The target is a thioredoxin-like fold domain-containing protein from the TACK group of archaea, and the sequence used may be a single domain of it. The site spans helices, a strand and nearby loops, and mixes nonpolar side chains with polar and charged ones. The binder is a nanobody, with residues numbered sequentially along the chain and not by an antibody scheme.

Target sequence: MKTTKTKVKIEVFVPLGSCVCNFAPFMEKIGRVTSRFKDVTEVQMKSNKSSEASKYGVQDMGIVINGKIKLSASFEEKELQDAISQEEQSQR

Starting nanobody: EVQLVESGGGLVKPGGSLRLSCAASGFTVSNNLMAWFRQAPGKEREFVSAISTDGNTDYVDSVKGRFTISRDNAKNSLYLQMNSLRAEDTAVYYCAALIFDYSAPTFRFYWGQGTLVTVSS

A model of the two together, with the target as the first chain:
């Protein structure tokens, strides 16, 4: 079934101009969490040099959930899980 | 199978223009982050430009105002319009896709074979 319900938007900012090895562990941690939310999240990868990164104040790596909740490169998996759950609930 | 095939490279004089194309198969271009990278002889591969799933674009400072990334969802293709080319733009240009595999789970970069751009008098 196609769903038109609003998904939780997860913007992931990484240094695309560097070696993937520099941000792969960060992305793997994100993948572990978001795999439990695959029907309710939309993950978008963006450059840390993008206008959105500057707008959110993301310097090296970071995560922004629904344009509201910012997590740092050193985030705990529970922080991301809680942010997704909070935003999923608030969009009901 | 994910495949990316670049075309449009060639020899051009300084100040000239080229348009690179990247035909994608095995995935949907508009559902993924797409990017161009380049590698000059003896140098590491460097970021050139990216377009996110929502259509926002980004560029390395040295190409801003000269290069334009775009995509054509109907043709499942990525483009790089390169204007005001300079000798330092000489490189092999690679199309890239960053695709999330929920079953892994991990993000994976997929790369094309590259297309050579030579900017020379």
């Amino acid at each position: 079934m196609k769903t038109t319900k609003t998904k939780v938007k997860i913007e992931v900012f990484v240094p695309l101009g560097s070696c993937v090895c520099n941000f792969a562990p960060f992305m793997e941690k994100i993948g572990r969490v978001t795999s439990r939310f695959k029907d309710v999240t939309e993950v978008q990868m963006k450059s840390n040099k993008s206008s959105e990164a500057s707008k959110y104040g993301v310097q090296d790596m970071g995560i922004v959930i629904n344009g509201k909740i910012k997590l740092s490169a050193s985030f705990e998996e529970k922080e991301l899980q809680d942010a997704i759950s909070q935003e999923e609930q608030s969009q009901r | 199978e994910v495949q990316l095939v670049e075309s449009g490279g060639g020899l051009v004089k300084p100040g000239g223009s080229l348009r690179l194309s990247c035909a994608a198969s095995g995935f949907t271009v508009s559902n993924n982050l797409m990017a161009w990278f380049r590698q000059a002889p003896g140098k590491e591969r460097e970021f050139v430009s990216a377009i996110s799933t929502d259509g926002n674009t980004d560029y390395v400072d040295s190409v801003k105002g000269r290069f334009t990334i775009s995509r054509d969802n109907a043709k499942n293709s990525l483009y790089l319009q390169m204007n005001s080319l300079r000798a330092e733009d000489t490189a092999v240009y690679y199309c890239a896709a960053l695709i999330f595999d929920y079953s892994a789970p991990t993000f994976r970069f997929y790369w094309g074979q590259g297309t050579l751009v030579t900017v020379s008098s």

All structures here are computed, and every effect on binding is predicted from them, not measured. Each step mutates the running best, which at first is the starting nanobody.

Step 1 combines A50W and N56K in CDR2. The starting nanobody cannot be placed reliably on the target, so what Ala50 and Asn56 touch is unknown. Predicted affinity falls. The variant's placement is uncertain too, and the effect of the bulky ring cannot be separated from that of the added positive charge.

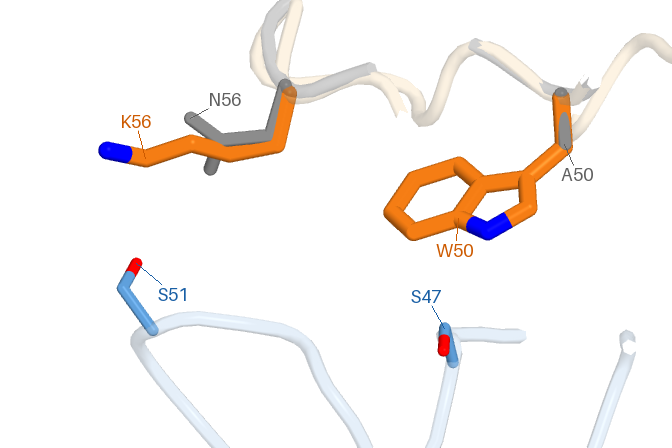
A50W and N56K near target Ser47 and Ser51, with the old binder laid onto the new pose, old side chains in gray, new ones in orange and target residues in blue. Dashes in these pictures mark polar contacts in a single prediction; only those that persist from model to model count as bonds in the text.

Step 2 makes F107L in CDR3, exchanging an aromatic ring of unknown contacts for a smaller, branched side chain. Predicted binding is reduced. The position may prefer a ring, though there is no dependable structure to show why.

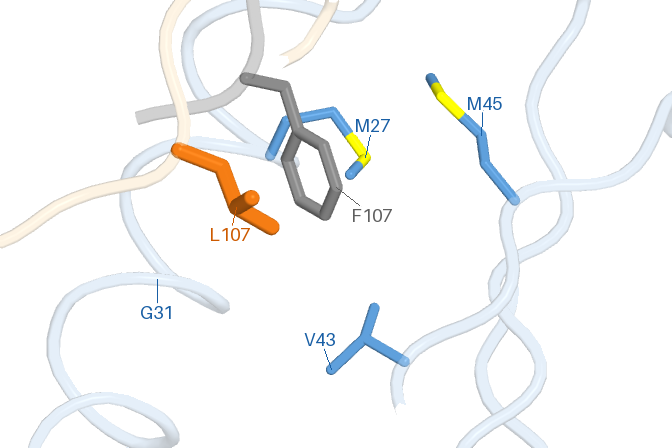
F107L with target Met27, Gly31, Val43 and Met45.

In step 3, S52R puts a long, positive side chain in place of a small CDR2 serine whose partners are likewise unknown. Predicted affinity falls, and the start remains the running best. With the binding geometry still unsettled, contacts offer no explanation.

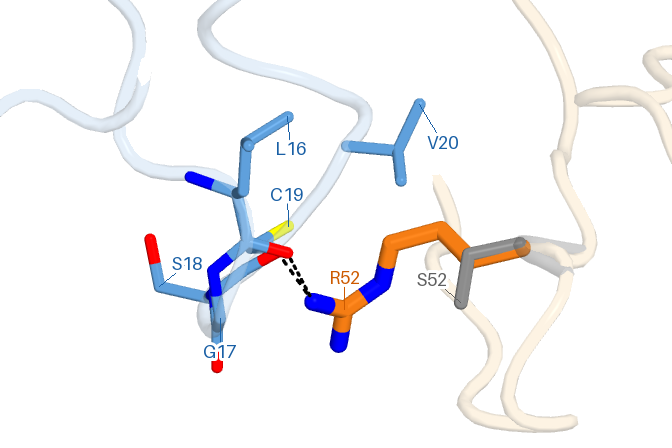
S52R beside target residues Leu16 to Val20, with the old binder laid onto the new pose.

Step 4 pairs F100L with R108Y in CDR3, trimming a ring at one position and trading a positive charge for a ring at the other. Neither old residue has contacts that can be assigned. Predicted binding is improved, and both mutations are carried forward. The nanobody now has a credible placement, in which Leu100 grazes target Gly31 and Thr34 while Tyr108 finds no consistent partner. The loop may fit the helix better with less bulk or less charge, but neither mutation can be credited alone.

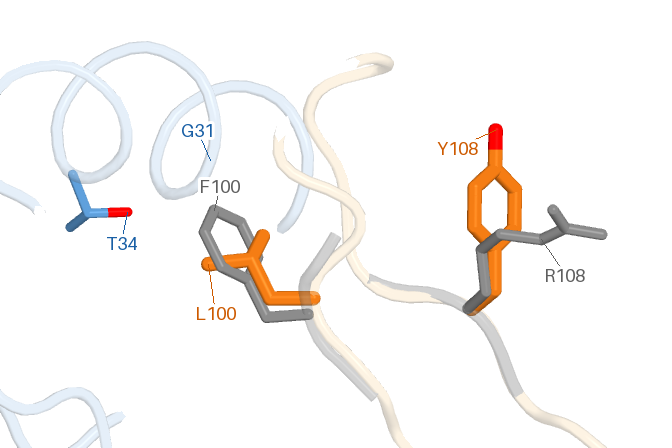
F100L and R108Y with target Gly31 and Thr34.

Step 5 reverses a CDR2 charge with D54R. Asp54 rests against target Gln44 and forms a salt bridge with Lys46, although it also lies near the negative Glu52. Predicted affinity falls sharply. The variant has no reliable placement, plausibly because arginine turns attraction to the lysine into repulsion.

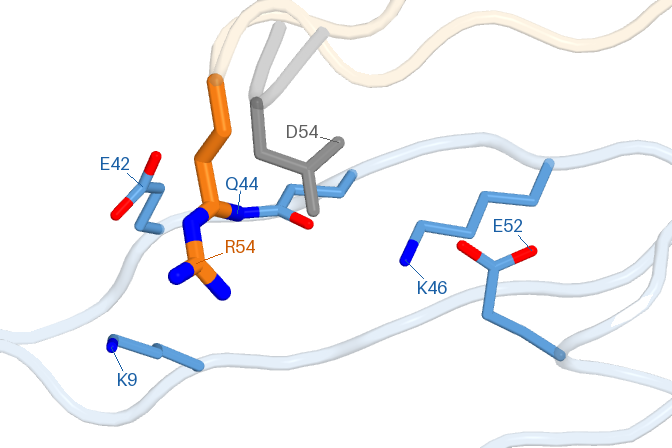
D54R among target Glu42, Gln44, Lys46 and Glu52.

Step 6 tries D54Y, replacing the same partner of target Lys46 with a neutral aromatic residue. Predicted binding is greatly reduced, and the complex again becomes uncertain. Since a neutral replacement suffers as well as a positive one, the likely common cost is the lost salt bridge, the extra bulk, or both.

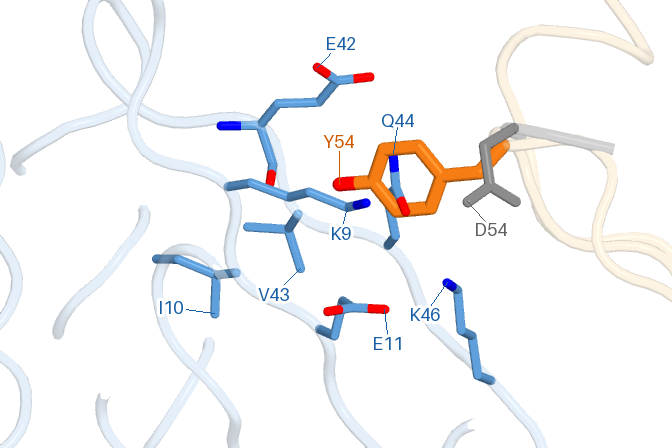
D54Y laid onto the earlier design's pose, near target Lys9, Glu42, Gln44 and Lys46.

Step 7 introduces Y102E in CDR3, where Tyr102 lies against target Ser35 and Lys38. The result is a large fall in predicted affinity. Glutamate might seem a natural partner for lysine, but no dependable complex emerges. A broad ring resting along the lysine's hydrocarbon stem may be worth more here than a charge pair exposed to water.

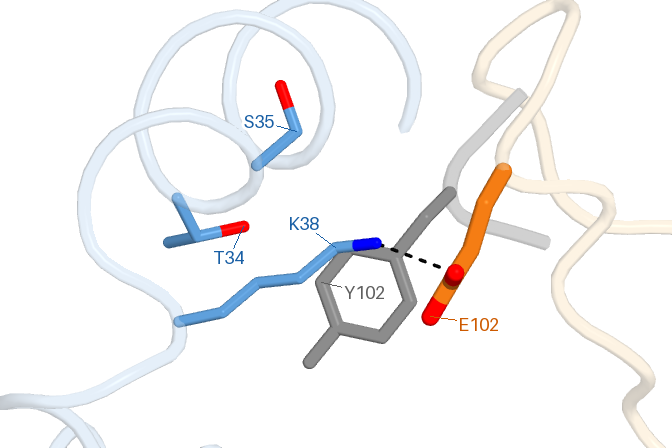
Y102E with target Thr34, Ser35 and Lys38.

In step 8, L98F enlarges a CDR3 residue that nestles against target Met27 and Met45. Predicted binding is strongly reduced. The nanobody loses its defined position, which suggests that the space by the methionines does not accept a rigid ring, even a nonpolar one.

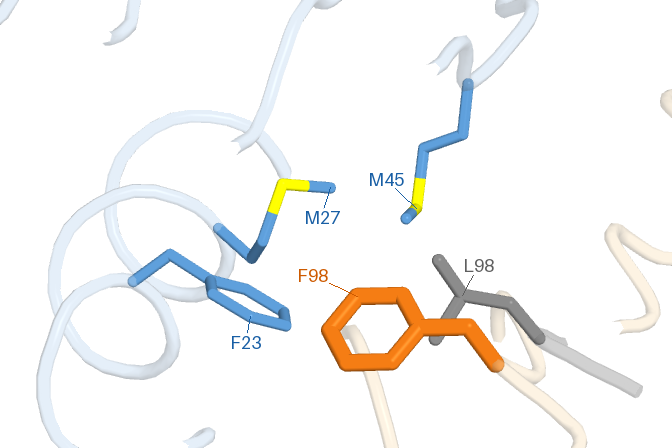
L98F with target Phe23, Met27 and Met45.

Step 9 adds a hydroxyl group through F107Y. In the running best, Phe107 touches target Met27, Val43 and Met45. Predicted affinity rises, and the mutation is kept. Tyr107 holds on to both methionines and meets Ile30 and Gly31 in place of Val43, while binder Leu100 settles against target Gly31 and Ser35. No hydrogen bond to the target appears for the hydroxyl, so the gain probably comes from better seating of CDR3 along the helix.

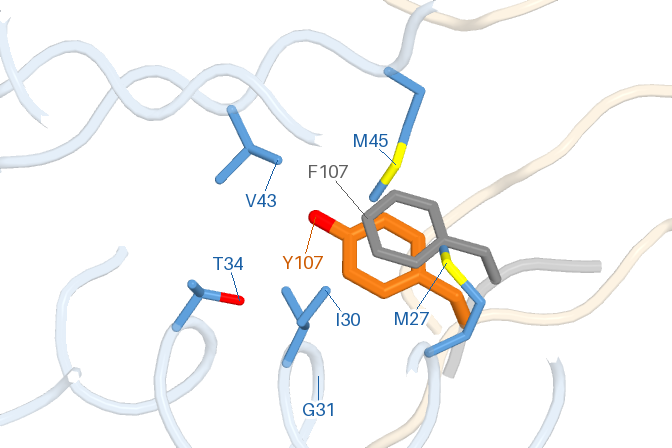
F107Y among target Met27, Ile30, Gly31, Val43 and Met45.

Step 10 makes P105Y at a CDR3 proline that leans on target Arg32 and Ser35. Predicted affinity falls steeply. Tyr105 keeps both contacts and adds a backbone hydrogen bond with Arg32, and binder Asp54 gains packing against target Lys46. However, binder Tyr107 loses target Ile30 and Met45. Proline may hold the loop in a shape that seats Tyr107, which would outweigh these local gains.

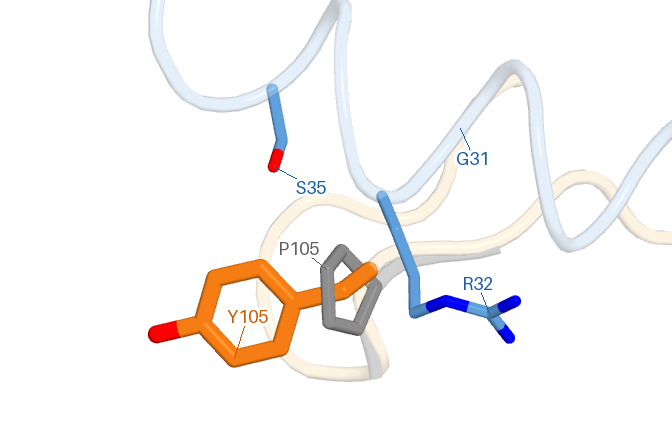
P105Y with target Gly31, Arg32 and Ser35.

Step 11 joins N56R in CDR2 to T106H in CDR3. Asn56 hydrogen-bonds to target Glu52, and Thr106 sits against target Glu28. Predicted binding is much reduced. Although both new residues could in principle pair with glutamate, the variant cannot be placed with confidence. Either larger side chain might crowd the interface, and the step does not tell them apart.

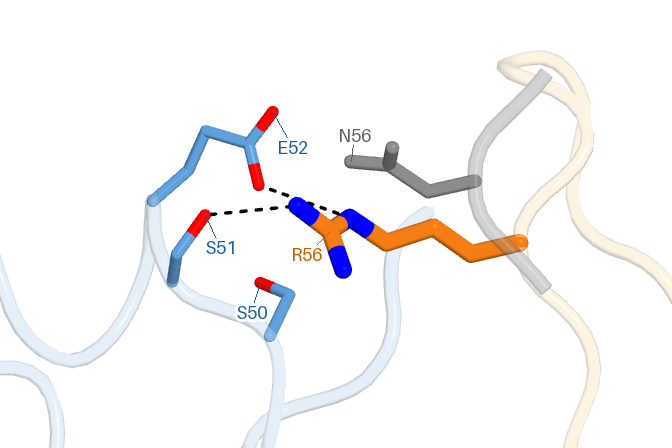
N56R near target Ser50, Ser51 and Glu52.

In step 12, Y102V puts a short, nonpolar side chain where the tyrosine meets target Ser35 and Lys38. Predicted affinity falls by a wide margin. Val102 makes no lasting contact with the target. Taken with the glutamate variant, this suggests that the position needs the reach and flat surface of the ring.

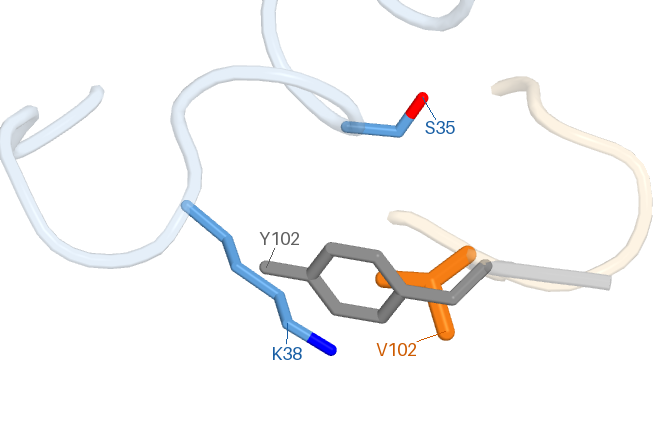
Y102V with target Ser35 and Lys38.

Step 13 tests L100T, changing the leucine that covers target Gly31 and Ser35. Predicted binding is greatly reduced, and no trustworthy placement remains. Such small target residues leave a shallow patch on the helix, and threonine is probably too short and polar to cover it as leucine does.

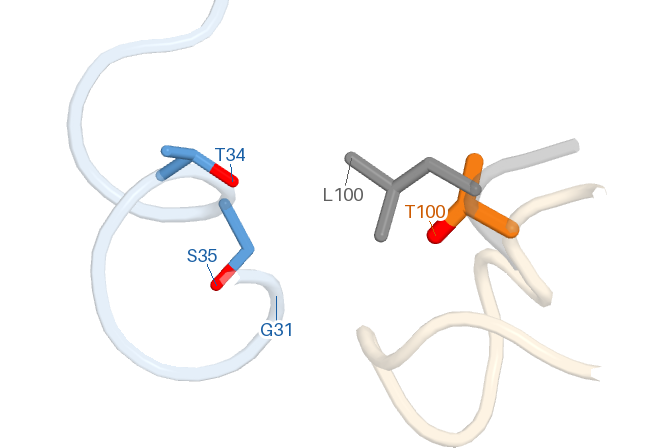
L100T with target Gly31, Thr34 and Ser35.

Step 14, T106G, removes the side chain that rests on target Glu28. Predicted affinity rises sharply, and this variant becomes the running best. Gly106 only brushes target Met27, Glu28, Gly31 and Arg32, but its neighbor Tyr107 gains a backbone-to-backbone hydrogen bond with Met27 and contact with Val43. Framework Phe37 of the binder also reaches target Val20, while binder Pro105 gives up target Ser35. Glycine's small size and backbone freedom likely let the loop lie closer to the helix, so the benefit shows up at other residues.

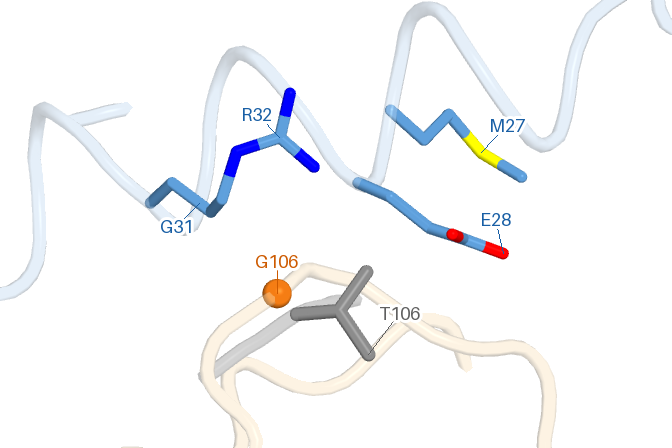
T106G with target Met27, Glu28, Gly31 and Arg32.

Step 15 applies D54Y to this new background, where Asp54 still pairs with target Lys46 close to Glu52. Predicted binding is strongly reduced. Tyr54 touches and hydrogen-bonds to target Glu42, and binder Phe109 picks up target Met45. The salt bridge is gone, however, along with the hydrogen bonds from binder Asn56 to target Glu52 and from binder Asp58 to target Ser47. Binder Phe47 also leaves target Gly17. The tyrosine seems to pull CDR2 away from its polar partners.

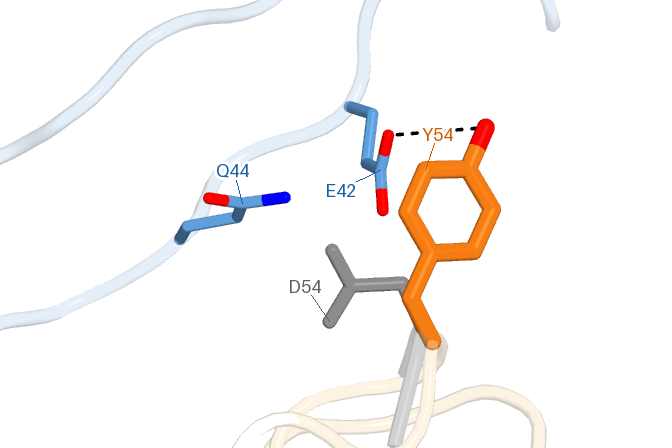
D54Y near target Glu42 and Gln44, with the old binder laid onto the new pose.

Step 16 combines P105Q and Y108T. By now Pro105 contacts target Arg32, and Tyr108 lies against target Glu28. A large fall in predicted affinity follows. Gln105 only skims the helix, and Thr108 has no stable partner. Binder Leu98 loses target Met27, binder Leu100 loses target Ser35, and the backbone hydrogen bond of Tyr107 disappears. CDR3 appears to loosen as a whole, though either mutation could be responsible.

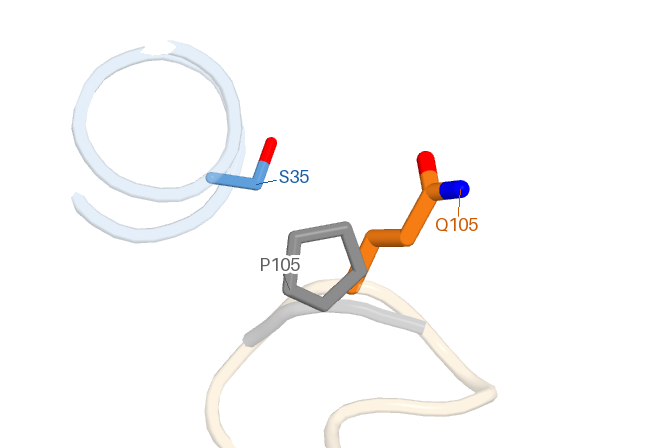
P105Q near target Ser35, with the old binder laid onto the new pose.

In step 17, A50Y enlarges a CDR2 alanine that makes only glancing contact with target Leu16. Predicted binding is reduced. Tyr50 presses against target Leu16 and Lys46, and binder Phe109 gains target Met45, but binder Phe47 loses target Gly17. Binder Asp54 now touches target Gln44 and escapes Glu52, at the price of its salt bridge with Lys46. The ring probably displaces interactions worth more than those it adds.

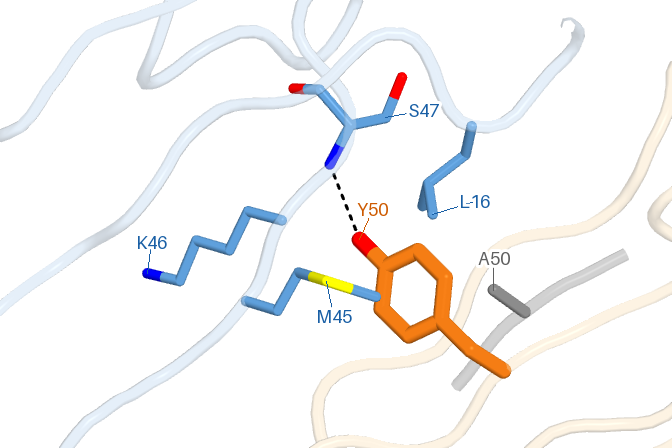
A50Y with target Leu16, Met45, Lys46 and Ser47.

Step 18 makes L98K, placing a charged residue where leucine meets target Met27 and Met45. Predicted affinity falls steeply. Lys98 still touches both methionines, and binder Thr53 gains hydrogen bonding to the Met45 backbone. Yet binder Asp54 now touches target Lys46 without a salt bridge, and binder Asn56 and Asp58 lose their hydrogen bonds. A charge in this nonpolar patch is probably costly, and accommodating it may shift CDR2.

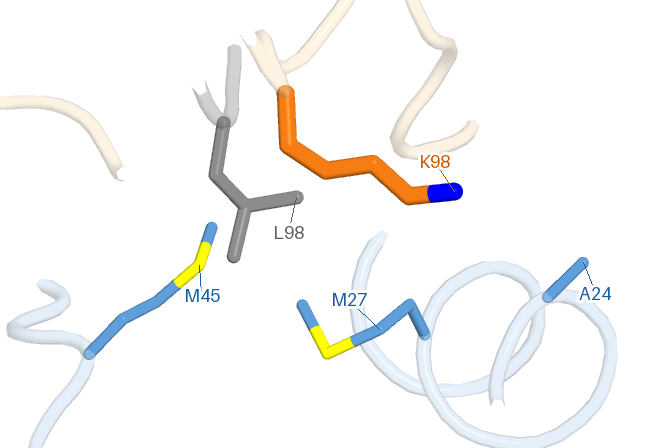
L98K with target Ala24, Met27 and Met45.

The best design overall is the one from step 14, carrying F100L, T106G, F107Y and R108Y. Its predicted binding is greatly improved over the start, and its interface is modelled with confidence.

Final nanobody: EVQLVESGGGLVKPGGSLRLSCAASGFTVSNNLMAWFRQAPGKEREFVSAISTDGNTDYVDSVKGRFTISRDNAKNSLYLQMNSLRAEDTAVYYCAALILDYSAPGYYFYWGQGTLVTVSS

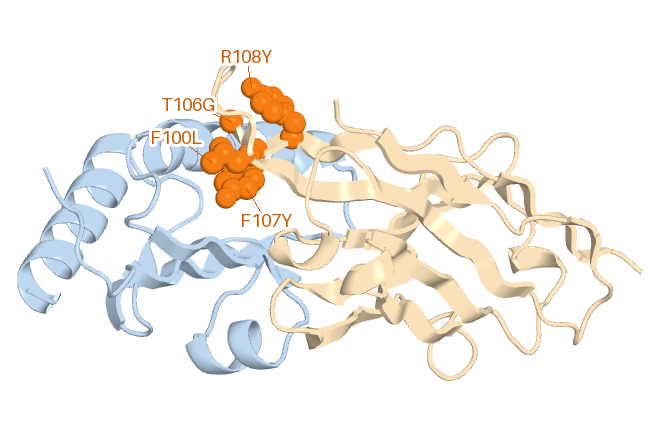
The whole final complex, with the target in pale blue, the binder in pale orange and the side chains that differ from the start as orange spheres.

The predictions favor a binder that covers the target's nonpolar patch with closely fitted side chains. Leu98 and Tyr107 share target Met27 and Met45, with the tyrosine extending to Ile30, Gly31 and Val43. Position 98 does best with leucine, and position 107 with an aromatic ring, preferably tyrosine. Binder Leu33, Phe37, Phe47, Phe109 and Trp111 extend this cover across target Leu16, Val20, Phe23 and the methionines, though none of them is tested by mutation.

Along the helix, the favored binder residues are leucine at 100 over target Gly31 and Ser35, and tyrosine at 102 reaching target Lys38. Proline at 105 and glycine at 106 probably serve to shape the loop. Tyr108 contacts target Glu28, but its own contribution is never isolated. On the polar side, the predictions favor keeping short CDR2 side chains: Asp54 for target Lys46, Asn56 for target Glu52 and Asp58 for target Ser47, with direct evidence only for Asp54.

The changes to avoid are a ring or a positive charge at 98, bulky residues at 50, 54 or 105, a short polar residue at 100, and loss of the ring at 102 or 107. New contacts at a mutated position do not raise predicted affinity here when they come at the expense of the Asp54 salt bridge or the seating of Tyr107.